# Editing an antibody Fv against a DUF3572 protein

An arginine projects from a helix of the target, a DUF3572 domain-containing protein from Hyphomicrobiales. It offers a binder both a positive charge and a long aliphatic stem, in a site rich in acidic and hydrophobic side chains.

Target sequence: MPKDENSNMQAESIAISALAFIAGDAELLPRFLAITGIEAASIRQAAREPGFLAGVLDFLLAHEPSLMRFASETGTDPASVAEARRRLPNGDDRFEAST

Starting Fv: VH: EVQLVQSGAEVKKPGASVKVSCKASGYNIYFFYIHWVRQAPGQGLEWIGGINPHNGKTIYRRKFQGRVTMTADTSTSTVYMELSSLRSEDTAVYYCARSTLGGFAYWGQGTLVTVSS VL: DVQVTQSPSSLSASVGDRVTITCRSSQSVATEVGTNLLSWYLHKPGKAPQLLIYEASNRASGVPDRFSGSGSGTDFTLTISSLQPEDFATYYCMQALQLPFTFGQGTKVEIK

Computed backbone of the complex, before any changes:
């Protein structure tokens, strides 16, 4: 569990940066929408759901060419992306806790 | 660690239905489509369809449309594939798989469904 | 539907051999910007398929260097540079440009 407020803010900032990177890319965005099933009109609402930011990082971490390009373009090294993913709520952990 | 764990083998008679489960862990199950792929004996891999567990949106291969239903249970992080009006040619190992940009990187262990009279 | 055809349907090889398998699609599987949505899988009886190559030429995580992919458009090749005992399996290509996703019929690599 994250215990440092600055680390949690950095993780969320990295995930938001990753979303912006995907959304600004003419090839990545349609492929992101296709494999997630998220409708373009629903992105803002989807972004408020538990685990959405973790899912954005899961998407990026599962595709090394995009991860490397994100790292290069934003100055965020891949290890920091992986750490940010670990700090973000997984979504299924929340469901497990609520049941 | 992404894991997909499927229900056990089934034996069915022609005309019956089968419902196979796929329990996901290690990622946000609501974020990615889960796809179903089968392999009949002596045959290749065949894509059946997929479901987005978040909104229940489904895509089915046309040959299965009308016989296949995919659903999700959010409380158990589980998706289901139900195939009705079973025929002997539906005997196969059924796999669930998670989509990524890299294709199907994560697979369940498979569920053998045998349809025999 | 995009038809995907593999060649050969089977082959016999020895440990250490170089193996090539081809995959041909009935139409291009490249996106408008040229990304080839063609992947390769290894499948052994009783096990789940394993992703080897995605986007025609990228090795999946944990896949040994002896596996490589090449090609574009409609013609693709999987190469195993030096066959190992664990590589005796059936190999499939799959296109994911258009629904329905379609697999090749498979290539069985058998020990000689």
């Amino acid at each position: 569990m994250p215990k440092d407020e600055n680390s949690n803010m950095q993780a969320e900032s990295i995930a938001i940066s990753a979303l912006a990177f995907i959304a600004g890319d003419a090839e990545l965005l349609p492929r992101f929408l296709a494999i997630t099933g998220i409708e373009a009109a629903s992105i803002r609402q989807a972004a408020r759901e538990p685990g959405f930011l973790a899912g954005v990082l899961d998407f990026l971490l599962a595709h090394e060419p995009s991860l490397m390009r994100f790292a290069s373009e934003t100055g965020t090294d891949p290890a920091s992306v992986a750490e940010a993913r670990r700090r973000l709520p997984n979504g299924d952990d929340r469901f497990e806790a609520s049941t | 660690e992404v894991q997909l764990v499927q229900s056990g083998a089934e034996v069915k008679k022609p005309g019956a239905s089968v419902k196979v489960s796929c329990k996901a862990s290690g990622y946000n199950i609501y974020f990615f489509y889960i796809h179903w792929v089968r392999q009949a004996p002596g045959q290749g891999l065949e894509w059946i369809g997929g479901i987005n567990p978040h909104n229940g949106k489904t895509i089915y291969r046309r040959k299965f449309q009308g016989r296949v239903t995919m659903t999700a249970d959010t409380s158990t992080s589980t998706v289901y594939m139900e195939l009705s009006s079973l025929r002997s040619e539906d005997t196969a190992v059924y796999y669930c798989a998670r989509s990524t940009l890299g294709g199907f990187a994560y697979w369940g262990q498979g569920t053998l469904v045998t349809v025999s009279s | 539907d995009v038809q995907v055809t593999q060649s050969p349907s089977s082959l016999s090889a020895s440990v250490g051999d170089r193996v090539t398998i081809t995959c041909r699609s009935s139409q291009s599987v490249a996106t408008e910007v040229g990304t080839n949505l063609l992947s390769w899988y290894l499948h052994k009886p009783g096990k789940a398929p394993q992703l080897l190559i995605y986007e025609a030429s990228n090795r999946a995580s944990g896949v040994p260097d002896r596996f490589s992919g090449s090609g574009s458009g409609t013609d693709f090749t999987l190469t195993i540079s030096s066959l190992q005992p664990e590589d005796f399996a059936t190999y499939y290509c799959m296109q994911a440009l258009q629904l329905p996703f379609t697999f090749g019929q498979g290539t069985k690599v058998e020990i000689k």

Binder residues carry the prefix H: or L: for the heavy or light chain, target residues carry none, and numbering is sequential along each chain. All structures and outcomes come from comparing predicted complexes, not from measurement.

At the start, that arginine, R31, forms a salt bridge with L:E55 and lies against H:L101. Heavy-chain loops cover I35, T36 and F59, while CDR-L1 meets E27. Each step edits the best design so far, called the parent, and is judged against it.

## Step 1: L:E55->Y

Given L:E55->Y, the variant is expected to fall far short of the parent in binding. The CDR-L2 glutamate pairs with R31 and hydrogen-bonds to H63. Tyrosine is bulkier and uncharged, a likely mismatch here, and the variant cannot be placed reliably on the target.

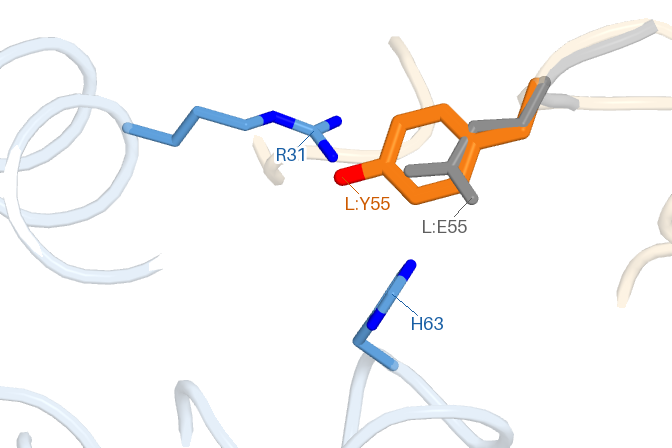
L:E55->Y overlaid on the parent's pose, with the old side chain gray, the new one orange, and target R31 and H63 blue. Here and below, any dashes link polar atoms that lie close in one sampled model; the discussion ignores those that don't recur across predictions.

## Step 2: H:G102->S

For H:G102->S, the prediction is that binding improves. Glycine in CDR-H3 only grazes H63, whereas serine hydrogen-bonds to the backbone of A62, apparently adding an anchor with little extra bulk. This variant becomes the parent.

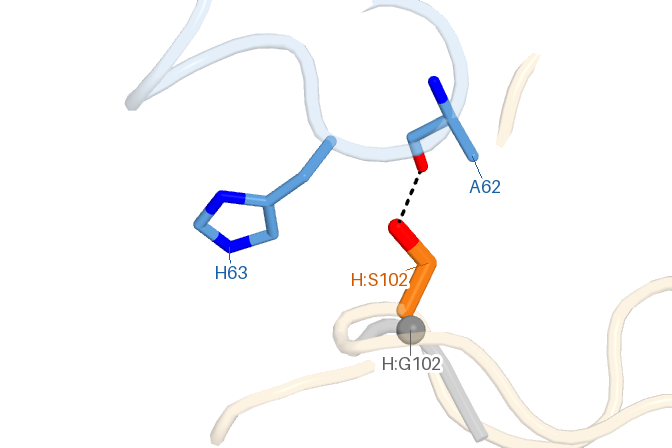
H:G102->S beside target A62 and H63.

## Step 3: L:T35->H

The model estimates that L:T35->H sharply diminishes binding. Threonine in CDR-L1 hydrogen-bonds to E27, and the larger histidine ring may not fit that geometry. No dependable complex emerges to check this, and threonine stays.

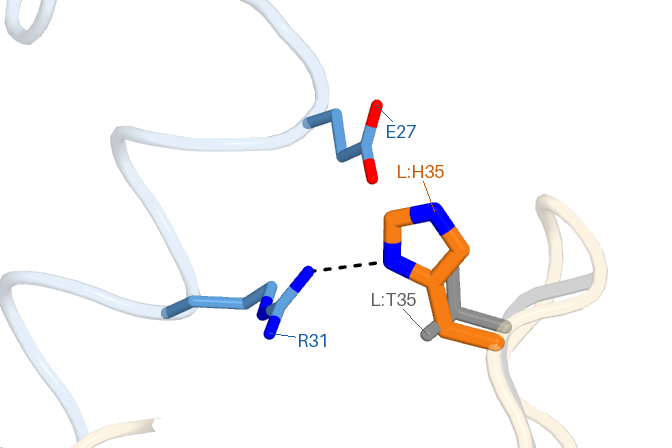
L:T35->H near target E27 and R31.

## Step 4: L:E55->T

Predicted binding for L:E55->T is far weaker than for the parent. Again the pose is uncertain. With both a large and a small neutral replacement faring badly, the likely cause is loss of the carboxylate that reaches R31 and H63.

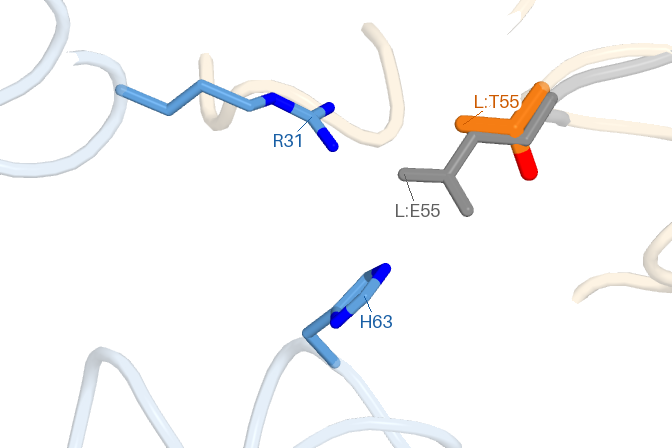
L:E55->T overlaid on the parent's pose, with target R31 and H63.

## Step 5: H:L101->I

Put simply, the H:L101->I variant is predicted to bind about as well as the parent. Either isomer in CDR-H3 nestles against R31, I35, F59 and H63, and isoleucine makes the backbone hydrogen bond to R31 seen at the start. With no advantage to the swap, leucine stays.

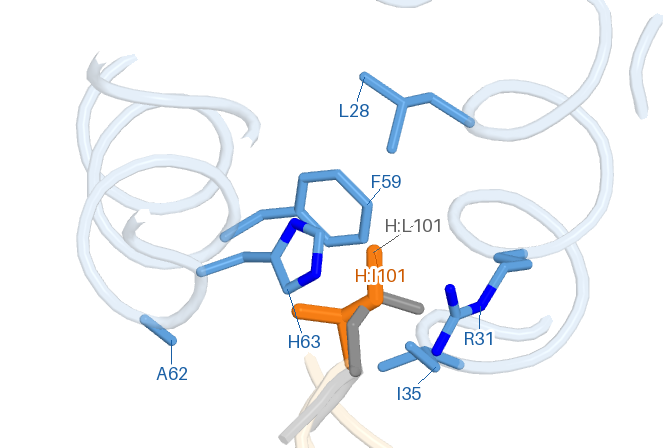
H:L101->I among target L28, R31, I35, F59, A62 and H63.

## Step 6: H:Y33->I

Given H:Y33->I, the variant is expected to surpass the parent in binding. This CDR-H1 position keeps its main-chain hydrogen bond with I35 and its contacts with T36 and G37, and now also packs against I35.

Hydrogen bonds from H:N28 to G51, H:N52 to T36 and H:H54 to E49 disappear, so the closer hydrophobic fit seems to outweigh those polar contacts. The edit is carried forward.

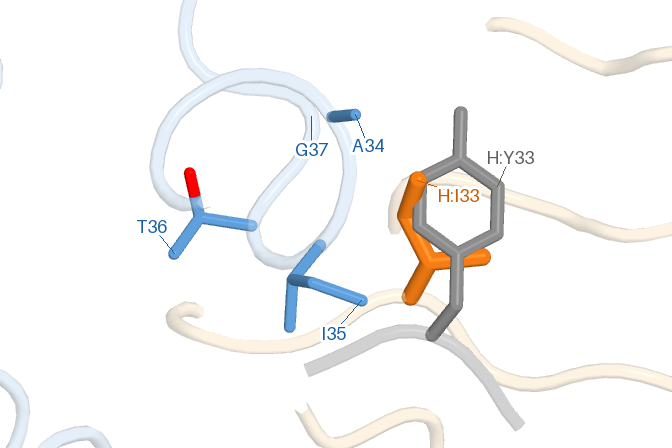
H:Y33->I beside target A34, I35, T36 and G37.

## Step 7: H:Y27->F/H:F32->R

For H:Y27->F/H:F32->R, computed binding worsens. In CDR-H1, either ring at H:27 merely brushes the loop holding N90 and D92. H:F32, however, lies against I35, T36, D58 and F59, and arginine trades that packing for a hydrogen bond to the G55 backbone.

Losing the H:F32 ring is the likelier cause, though the edits are not separated and other contacts shift too. Neither is kept.

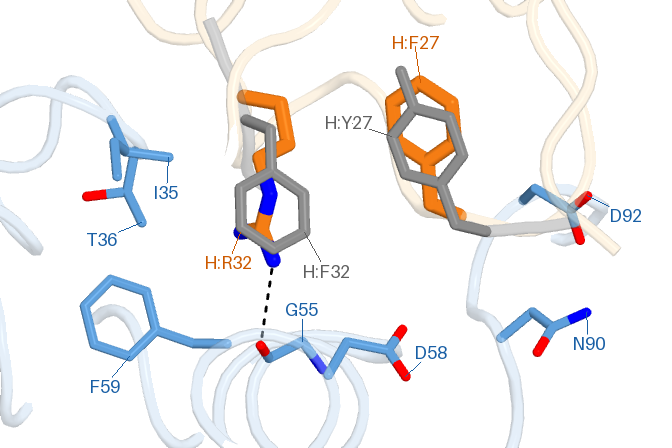
H:Y27->F/H:F32->R with target I35, T36, G55, D58, F59, N90 and D92.

## Step 8: L:L37->G

The model estimates that L:L37->G greatly weakens binding. This CDR-L1 leucine has only a glancing contact with R31, yet without it no trustworthy pose emerges. The contacts do not explain so large an effect; the side chain may support the surrounding loops.

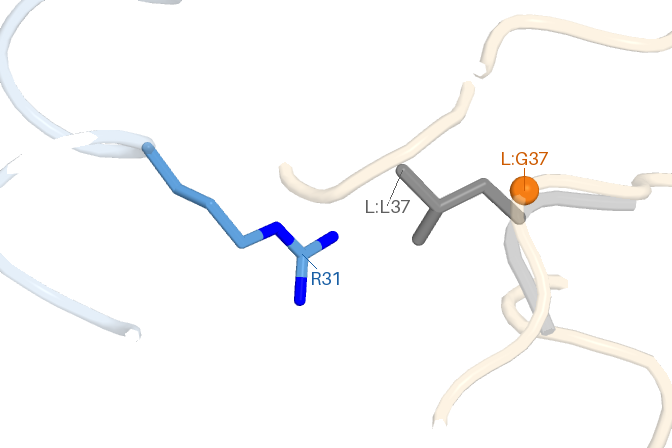
L:L37->G overlaid on the parent's pose, with target R31.

## Step 9: L:L37->D

Modelled binding strength for L:L37->D is far lower than for the parent. Aspartate could in principle pair with nearby R31, but the complex is again unresolved. Together with the glycine result, this suggests a need for hydrophobic bulk, and leucine remains.

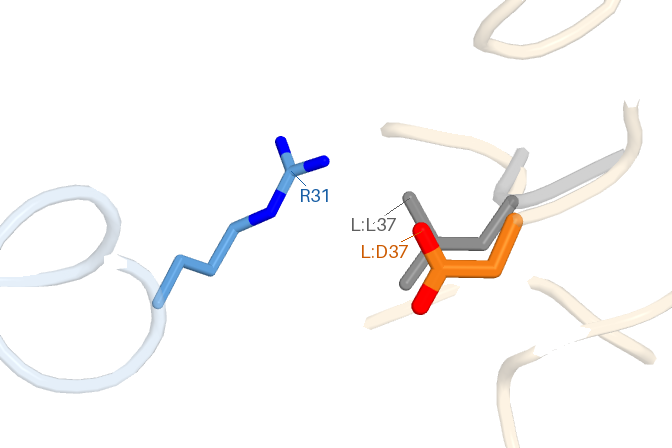
L:L37->D overlaid on the parent's pose, near target R31.

## Step 10: H:S99->M/L:A96->Y

In short, the H:S99->M/L:A96->Y variant is predicted to bind far better. Methionine in CDR-H3 meets I35 as serine does, but offers more nonpolar surface. In CDR-L3, alanine has no consistent target contact, while tyrosine just reaches R31.

Elsewhere, H:L101 gains packing against L28 and I35, and L:T35 against E27. The larger side chains may fill space and settle the loops, though neither can be credited alone. Both enter the parent.

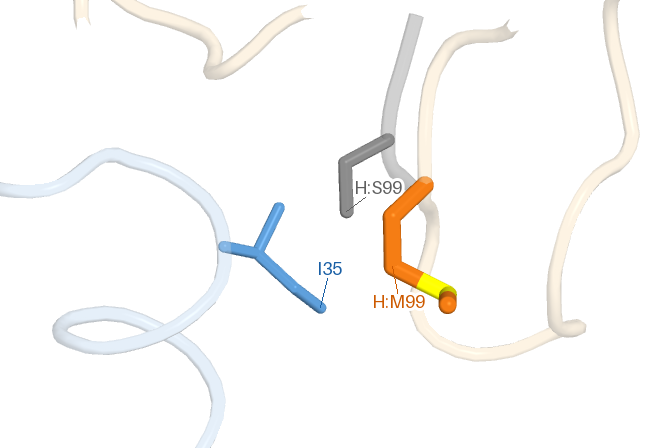
H:S99->M beside target I35.

## Step 11: L:Y96->W

Given L:Y96->W, binding is expected to fall far below the parent's. Both rings only skim R31, but with tryptophan H:F32 loses its packing against D58 and F59, as does L:T35 against E27. The bigger ring probably displaces neighbouring loops, and tyrosine is retained.

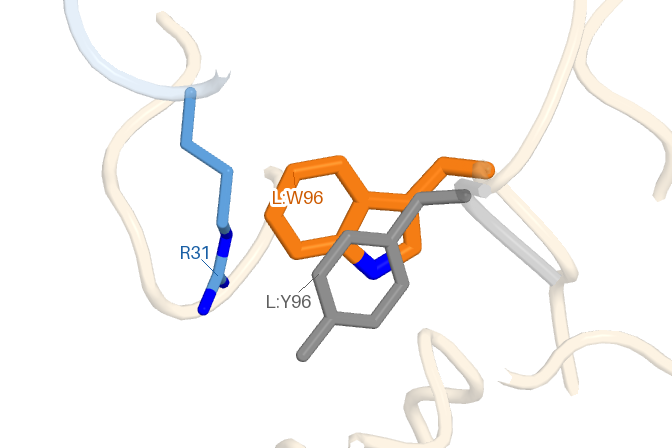
L:Y96->W near target R31.

## Step 12: H:Y30->K

For H:Y30->K, the prediction is that binding holds. In CDR-H1, packing against E49 gives way to a salt bridge, and H:H54 regains its hydrogen bond to E49. Lost ring contact and the cost of stripping water from the charges may cancel the gain. The parent is unchanged.

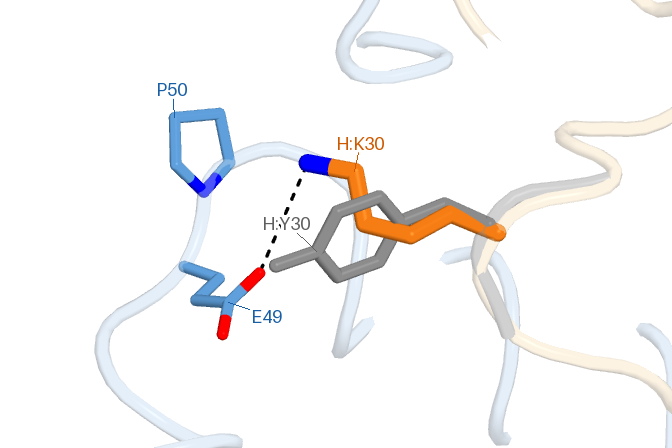
H:Y30->K beside target E49 and P50.

## Step 13: H:F32->M

The model estimates that H:F32->M severely reduces binding. Phenylalanine spans I35, T36, D58 and F59, whereas methionine makes only faint contact with I35 and T36. L:T35 also loses its packing against E27. As with arginine, a flexible chain seems a poor substitute for the broad ring, even when it is hydrophobic.

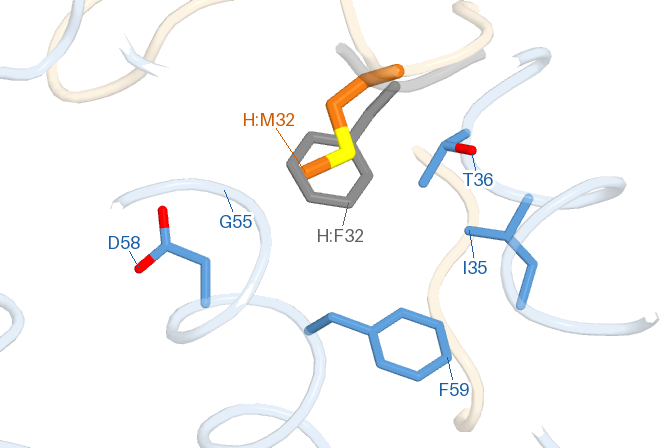
H:F32->M among target I35, T36, G55, D58 and F59.

## Step 14: L:T31->N

Predicted binding for L:T31->N is about level with the parent. Asparagine preserves this CDR-L1 position's hydrogen bond to E27, which may be enough, although threonine's packing is lost and L:E55 now sits near the like-charged E27. Threonine stays.

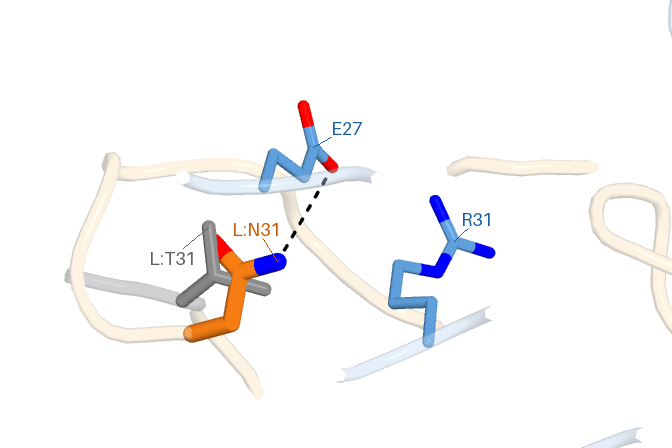
L:T31->N near target E27 and R31.

## Step 15: H:L101->I

On the current parent, the H:L101->I variant is predicted to bind worse. Leucine now reaches L28 as well as R31, I35, F59 and H63. Isoleucine keeps the backbone hydrogen bond to R31 but gives up L28 and I35, while H:F32 loses packing against F59 and L:L37 against R31.

The same edit is neutral in step 5, so a snugger interface appears less tolerant of branching close to the backbone. Leucine is kept.

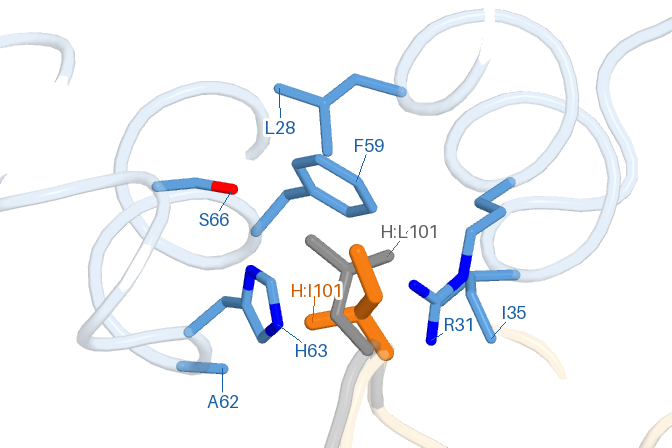
H:L101->I among target L28, R31, I35, F59, A62, H63 and S66.

## Step 16: L:V33->F

Given L:V33->F, the variant is expected to roughly equal the parent in binding. Valine in CDR-L1 rests against E27, and phenylalanine extends that contact to A26. Meanwhile L:T31 and L:T35 lose their packing against E27, plausibly an even trade. The edit is not adopted.

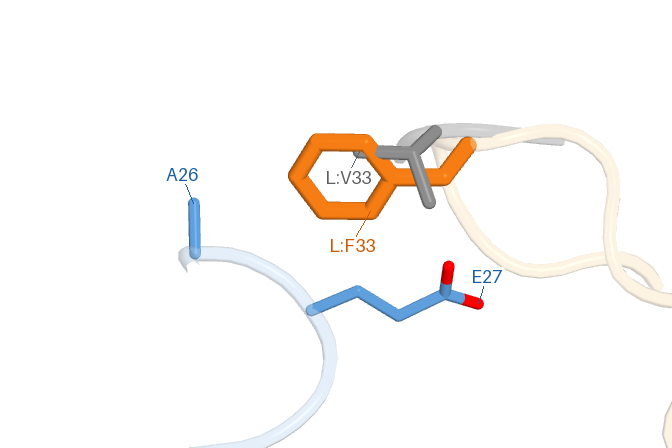
L:V33->F beside target A26 and E27.

## The resulting design

The best design is the step 10 variant, carrying H:Y33->I/H:S99->M/H:G102->S/L:A96->Y. Its interface is modelled with confidence, and it is predicted to bind far better than the start.

Final Fv: VH: EVQLVQSGAEVKKPGASVKVSCKASGYNIYFFIIHWVRQAPGQGLEWIGGINPHNGKTIYRRKFQGRVTMTADTSTSTVYMELSSLRSEDTAVYYCARMTLSGFAYWGQGTLVTVSS VL: DVQVTQSPSSLSASVGDRVTITCRSSQSVATEVGTNLLSWYLHKPGKAPQLLIYEASNRASGVPDRFSGSGSGTDFTLTISSLQPEDFATYYCMQYLQLPFTFGQGTKVEIK

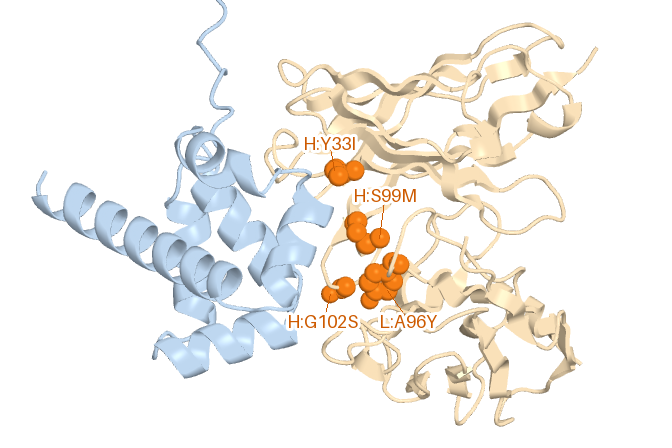
The whole final complex, with the target pale blue, the binder pale orange and the side chains that differ from the start as orange spheres.

## What this target wants from a binder

The predictions favor a closely fitted hydrophobic centre over I35 and F59, with an aromatic ring at H:32, isoleucine at H:33 and leucine at H:101, supported by H:M99 and L:Y96 together. Around it, they favor glutamate at L:55 for R31 and H63, compact hydrogen-bond donors at L:31 and L:35 for E27, and serine at H:102 for the A62 backbone. Leucine is preferred at L:37 despite its modest direct contact, while H:30 and L:33 tolerate the alternatives tried.

They disfavor removing the charge at L:55, replacing the H:32 ring with a flexible chain, and putting glycine or aspartate at L:37. Histidine at L:35 and tryptophan at L:96 are also best avoided, as is isoleucine at H:101 once the surrounding interface is closely packed.